Scientist: Which surface does the nanobody cover on our target, the enamine deaminase RidA from Micrococcales?

The target sequence is MEITHLNPPSLHRSPAFSQGVLVTGAHDTLYVGGQNGVDADGVVVDGGLGPQTRRAMQNLLAVLAEAGADQTNVVSLTITLVAGADATEGYQASAEVWGRHATTVQVIQVAGFANPAFVVEVSAIAAIPVSA

The starting nanobody is QVQLVESGGGLVQAGGSLRLSCAASGSISSIQEMGWYRQAPGKQRELVAVIAILGNTAYADSVEGRSTISSDNAKNTVYLQLSSLKPEDTAVYYCNAVRSLWFTPSNAKHYWGQGTQVTVSS

Co-folded model of the target and the binder:
Amino acid sequence: MEITHLNPPSLHRSPAFSQGVLVTGAHDTLYVGGQNGVDADGVVVDGGLGPQTRRAMQNLLAVLAEAGADQTNVVSLTITLVAGADATEGYQASAEVWGRHATTVQVIQVAGFANPAFVVEVSAIAAIPVSA
Amino acid sequence: QVQLVESGGGLVQAGGSLRLSCAASGSISSIQEMGWYRQAPGKQRELVAVIAILGNTAYADSVEGRSTISSDNAKNTVYLQLSSLKPEDTAVYYCNAVRSLWFTPSNAKHYWGQGTQVTVSS
Repeated sequence: MEITHLNPPSLHRSPAFSQGVLVTGAHDTLYVGGQNGVDADGVVVDGGLGPQTRRAMQNLLAVLAEAGADQTNVVSLTITLVAGADATEGYQASAEVWGRHATTVQVIQVAGFANPAFVVEVSAIAAIPVSA
Repeated sequence: QVQLVESGGGLVQAGGSLRLSCAASGSISSIQEMGWYRQAPGKQRELVAVIAILGNTAYADSVEGRSTISSDNAKNTVYLQLSSLKPEDTAVYYCNAVRSLWFTPSNAKHYWGQGTQVTVSS
């Protein structure tokens, strides 16, 4: 398995993300469903966007770990925020957990979530090397 | 709402060095990246170097190994150190700041300085 980051010179260059990611060779594909800022009992963590983002990212990493993966396997990251949320606050909270790994990213603002206490949801697609 | 002021340009001989400075002011709390672009006469503006809020950097191939971008967050200032300058480095150098919703290009707002001339004589 090889992961290639694609950043055409005709497009904006940022060290914080990749414009595209190409996966070549044999691999498993992991789809991480939407993760919210909830504890093991499903209770929403206190403190709004920062704490919910931190916990949602921790929950995402926990799903990756079940497949023996980490953030370096993620080739697509989707972040959904409630409208009016400060994206800078969310990014700063996520960085404490995620670190500096750059991948493809989509950030979307929505009117709300099915649980109205949620202010953030994160999901991902990961590429995992096939074991021999 | 974001103002960028470049300084440090000028005339330098080939093989020399310059340090460019860019001070940011105004509504800067949501700025996620700062960087340097350059434009030579008759050419398109091109990236030179960029630094993100977490310290990640990227460099154009043409200046890699000859440039260092750094930041002083207490002063809201970004620096570009250029060394081993060549006549082809002659250009107007522009500071750039990016306000974005979580580093996606679709919502990026770019702010530009007025530019500072760098001239490298042979």

Colleague: It covers a patch of strands and helices bordered by loops. All structures and binding outcomes here are computed, not measured. Numbering is sequential along each chain, without an antibody scheme.

Scientist: Each round changes the baseline, the best binder so far. What does T104G do in CDR3?

Colleague: The starting design has no reliable placement, so T104 has no assignable contacts. Predicted affinity is about unchanged, and the baseline stays. Glycine only grazes target V107.

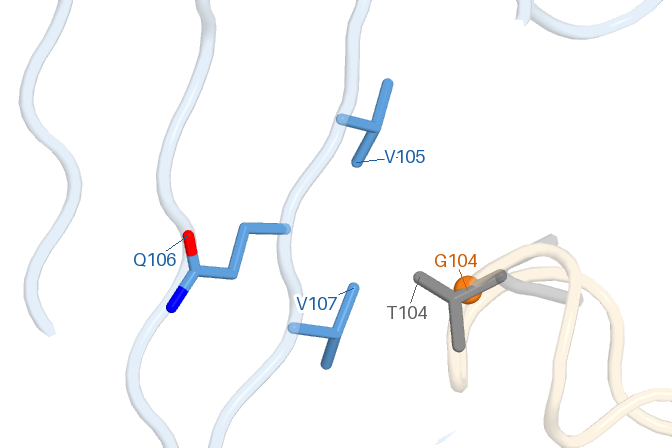
T104G near target V105, Q106 and V107, with the old side chain gray, the new residue orange and target residues blue. These views use one predicted model apiece and draw its polar contacts as dashes; a bond that most other predictions lack is treated as absent in the text.

Scientist: And T104R, at that same unplaced threonine?

Colleague: Predicted affinity again holds level, so threonine stays. With arginine, the binder still has no dependable position.

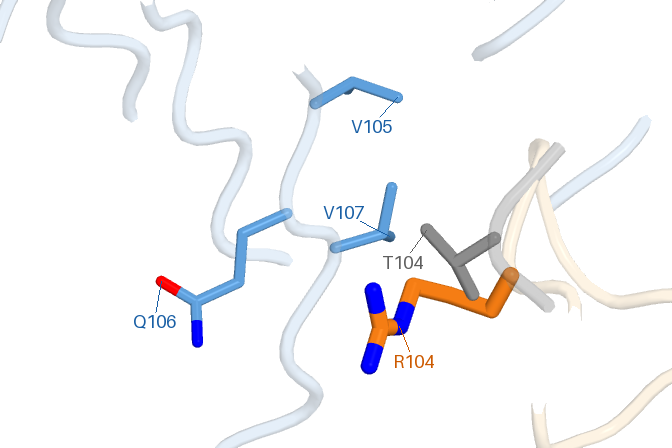
T104R beside target V105, Q106 and V107.

Scientist: What about E33R in CDR1?

Colleague: E33 likewise has no assignable partners. The charge reversal is expected to reduce affinity and is dropped. Neither design docks convincingly, so contacts cannot explain why.

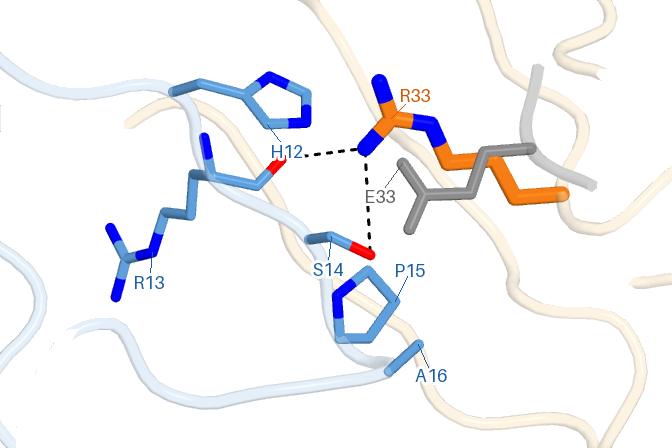
E33R near target residues H12 to A16.

Scientist: And F103P in CDR3?

Colleague: F103 has no trustworthy contacts either. With proline, predicted affinity is much higher, and this becomes the baseline. The binder now has a defined placement, with P103 against target A16, F17 and Y91. Proline restricts the backbone and may hold CDR3 in a shape that fits this nonpolar patch.

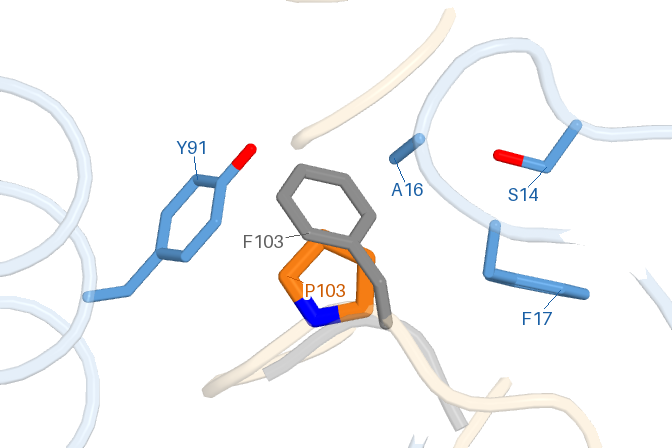
F103P among target S14, A16, F17 and Y91.

Scientist: What if P103S replaces that ring against target A16, F17 and Y91?

Colleague: Predicted affinity is much lower, so proline stays. The placement becomes uncertain again. Since neither serine nor phenylalanine supports it, proline's particular geometry probably matters more than small size or hydrophobicity alone.

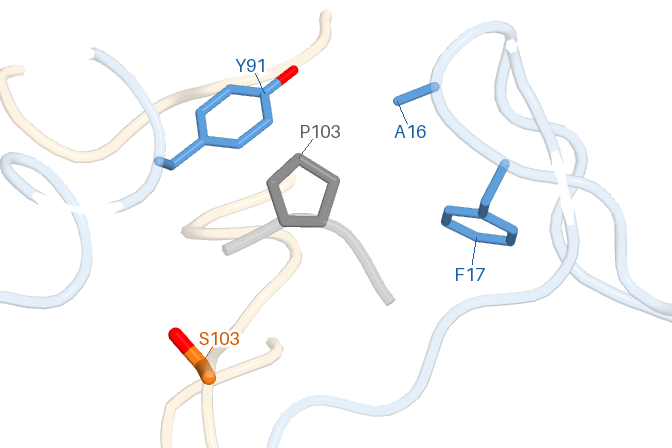
P103S laid onto the earlier design's pose, with target A16, F17 and Y91.

Scientist: How does W102F fare next door?

Colleague: W102 rests against target I79, L81, G90, Y91, S94 and V107. The change is expected to reduce affinity and is rejected. Phenylalanine keeps those partners except S94. Binder L54 gains target Y91 and binder A58 gains target P15, while binder Q32 loses Y91. The smaller ring probably fills the space between strands and helix less completely.

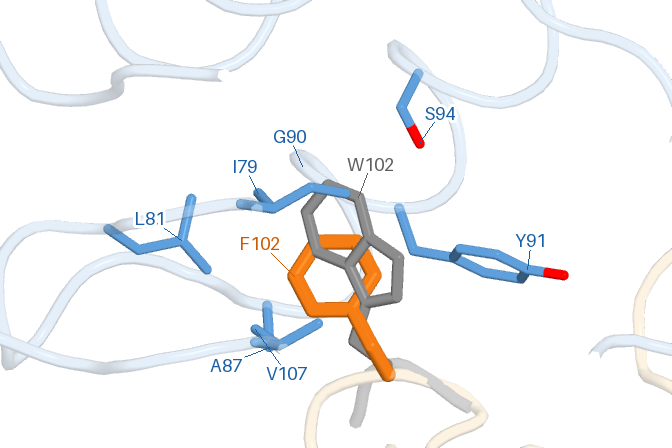
W102F among target I79, L81, G90, Y91, S94 and V107.

Scientist: In CDR2, G55 only brushes target R100. What does G55D do?

Colleague: It leaves predicted affinity about the same and is not kept. Binder I53 gains target Y91, but aspartate hardly reaches R100, so the opposite charges apparently form no useful pair.

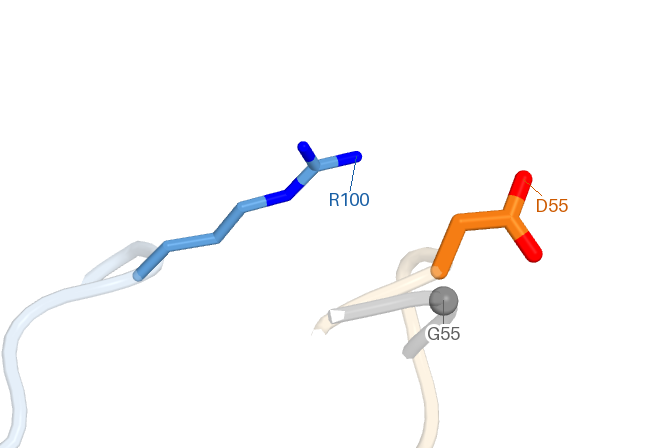
G55D beside target R100.

Scientist: And A52W, where a CDR2 alanine skims target P15?

Colleague: Predicted affinity is lower, and alanine stays. Tryptophan contacts target P15, A16, Y91 and R100 and hydrogen-bonds to Y91. However, binder E33 loses its hydrogen bond to target H12, and binder P103 leaves target F17. The bulk may displace neighbouring parts of the interface.

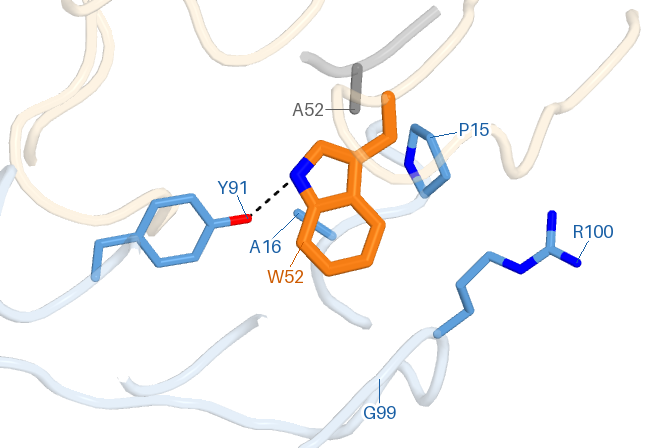
A52W among target P15, A16, Y91 and R100.

Scientist: What about W102L, at the tryptophan spanning the target's strands and helix?

Colleague: That is expected to reduce affinity sharply, so tryptophan remains. No reliable docking survives. Together with phenylalanine, this suggests that the largely hydrophobic site needs a broad aromatic surface.

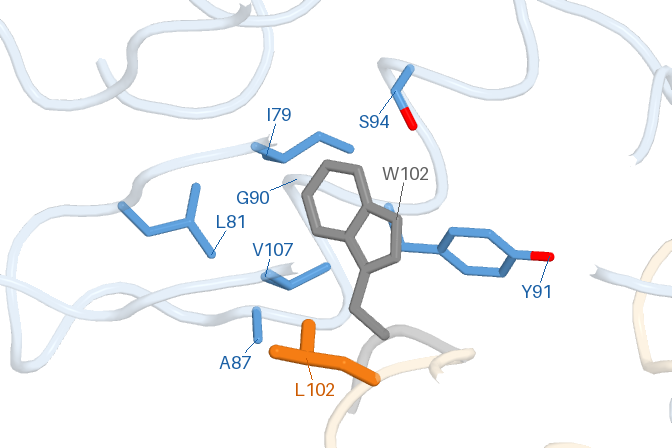
W102L among target I79, L81, G90, Y91, S94 and V107.

Scientist: Back in CDR1, what happens with E33A?

Colleague: E33 now hydrogen-bonds to target H12 and S14 and lies against S14. Predicted affinity is lower with alanine, which is discarded. It makes no lasting contact, while binder A52 gains target P15 and binder P103 loses target F17. The missing hydrogen bonds are the likely cost.

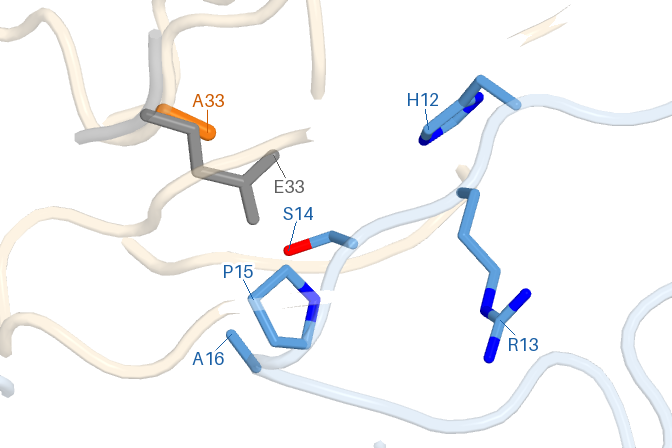
E33A near target residues H12 to A16.

Scientist: V98 in CDR3 just grazes target H12. How about V98T?

Colleague: Predicted affinity comes out lower, so valine stays. Threonine grazes H12 too, and the contacts leave the difference unexplained.

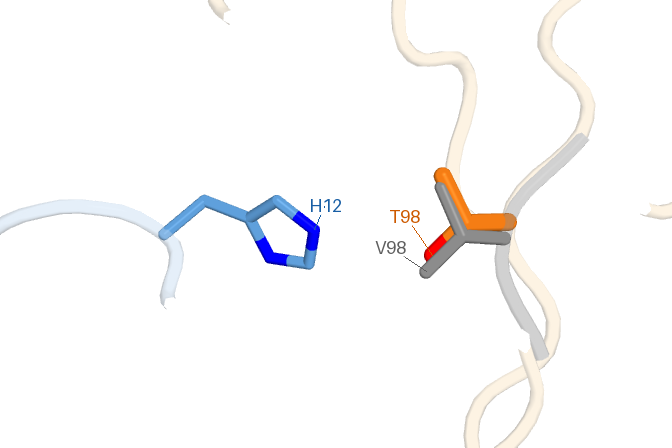
V98T beside target H12.

Scientist: And T104S, now that the threonine sits against target V107?

Colleague: This is expected to enhance affinity and joins the baseline. Serine keeps the V107 contact, binder W102 gains target T53, and binder P103 loses target F17. Removing a methyl group may let the tryptophan settle better. Glycine and arginine were tried before P103 was present, so they are not directly comparable.

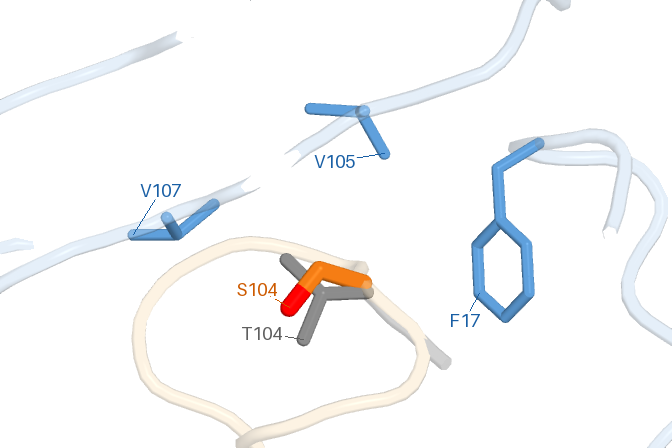
T104S near target F17, V105 and V107.

Scientist: What does N56F do in CDR2?

Colleague: N56 lies against target P15 and hydrogen-bonds to its backbone. The variant's predicted affinity is lower, so asparagine stays. Phenylalanine touches target P15 and R100 but cannot make that bond. Binder L54 also loses target A95 and its backbone hydrogen bond to R100. The ring's packing probably cannot repay these losses.

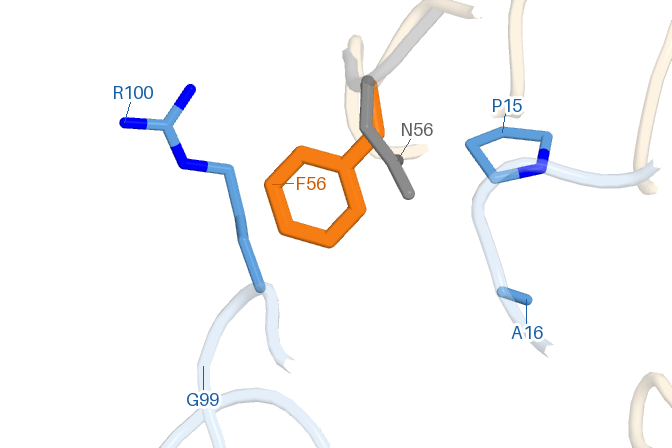
N56F near target P15, A16, G99 and R100.

Scientist: L101 in CDR3 meets target A87 and Q109. What follows from L101P?

Colleague: Predicted affinity is essentially unchanged, and leucine is retained. Proline keeps A87 but not Q109, and binder P105 loses target Q19. Those contacts may be minor, or added rigidity may offset their loss.

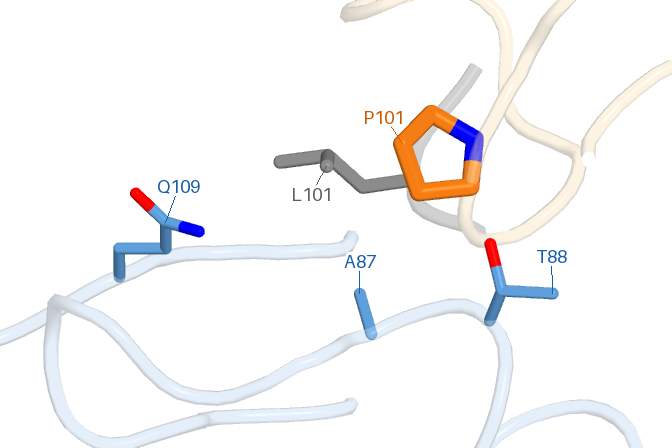
L101P near target A87, T88 and Q109.

Scientist: And A58L, where a CDR2 alanine rests on target R13?

Colleague: Predicted affinity is higher, making this the baseline. Leucine reaches across target R13, S14 and P15, and binder V98 now sits against target H12. The longer side chain plausibly fills spare room along this loop.

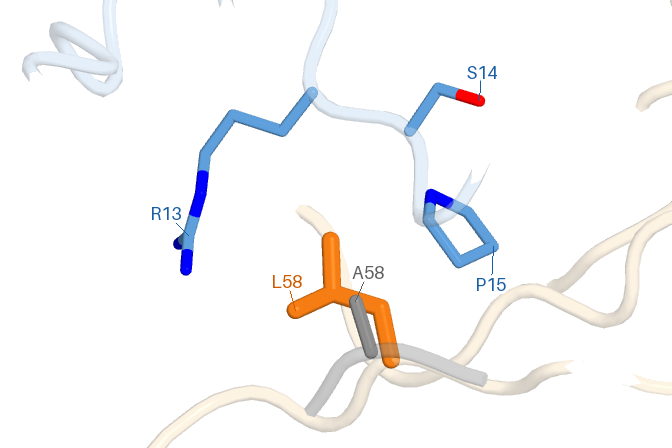
A58L beside target R13, S14 and P15.

Scientist: Binder N107 in CDR3 scarcely meets target V107. What about N107K?

Colleague: It is expected to reduce affinity and is not adopted. Lysine finds no stable partner, while binder V98, L101 and W102 lose target H12, Q109 and T53, respectively. That suggests an indirect shift in CDR3.

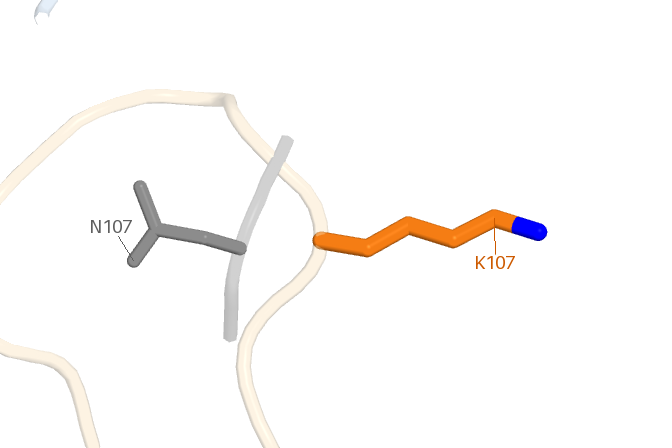
N107K with the old binder laid onto the new pose and no target residue close enough to draw.

Scientist: Which design is best overall?

Colleague: A58L/F103P/T104S, with a confidently modelled interface and much higher predicted affinity than the start.

Its sequence is QVQLVESGGGLVQAGGSLRLSCAASGSISSIQEMGWYRQAPGKQRELVAVIAILGNTLYADSVEGRSTISSDNAKNTVYLQLSSLKPEDTAVYYCNAVRSLWPSPSNAKHYWGQGTQVTVSS

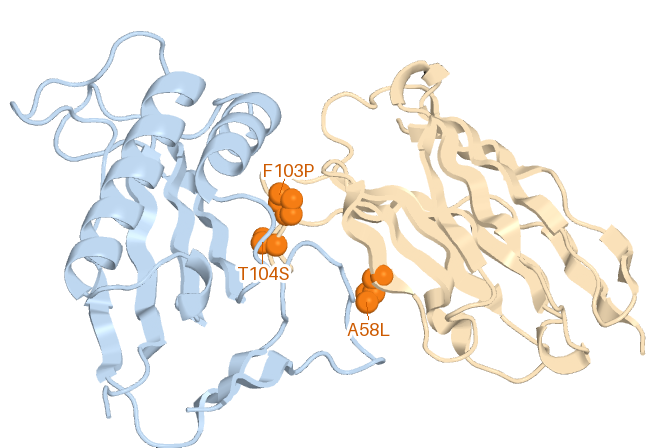
The final complex, with the target pale blue, the binder pale orange and the A58L/F103P/T104S side chains as orange spheres.

Scientist: So what does this target want from a binder?

Colleague: The predictions favor a large aromatic at binder position 102, with tryptophan bridging target I79, L81 and V107 and the helix around Y91. Beside it they favor proline at 103 and a small serine at 104, which meets target V105 in the final model.

Along the target loop from H12 to P15, they favor hydrogen bonds from binder E33 and N56, with nonpolar packing from L58 and V98. Binder L54 adds packing on target Y91, A95 and R100.

They argue against shrinking binder W102, replacing P103, removing those hydrogen bonds, or placing tryptophan at 52, threonine at 98 or lysine at 107. New contacts need not raise predicted affinity when they cost existing hydrogen bonds.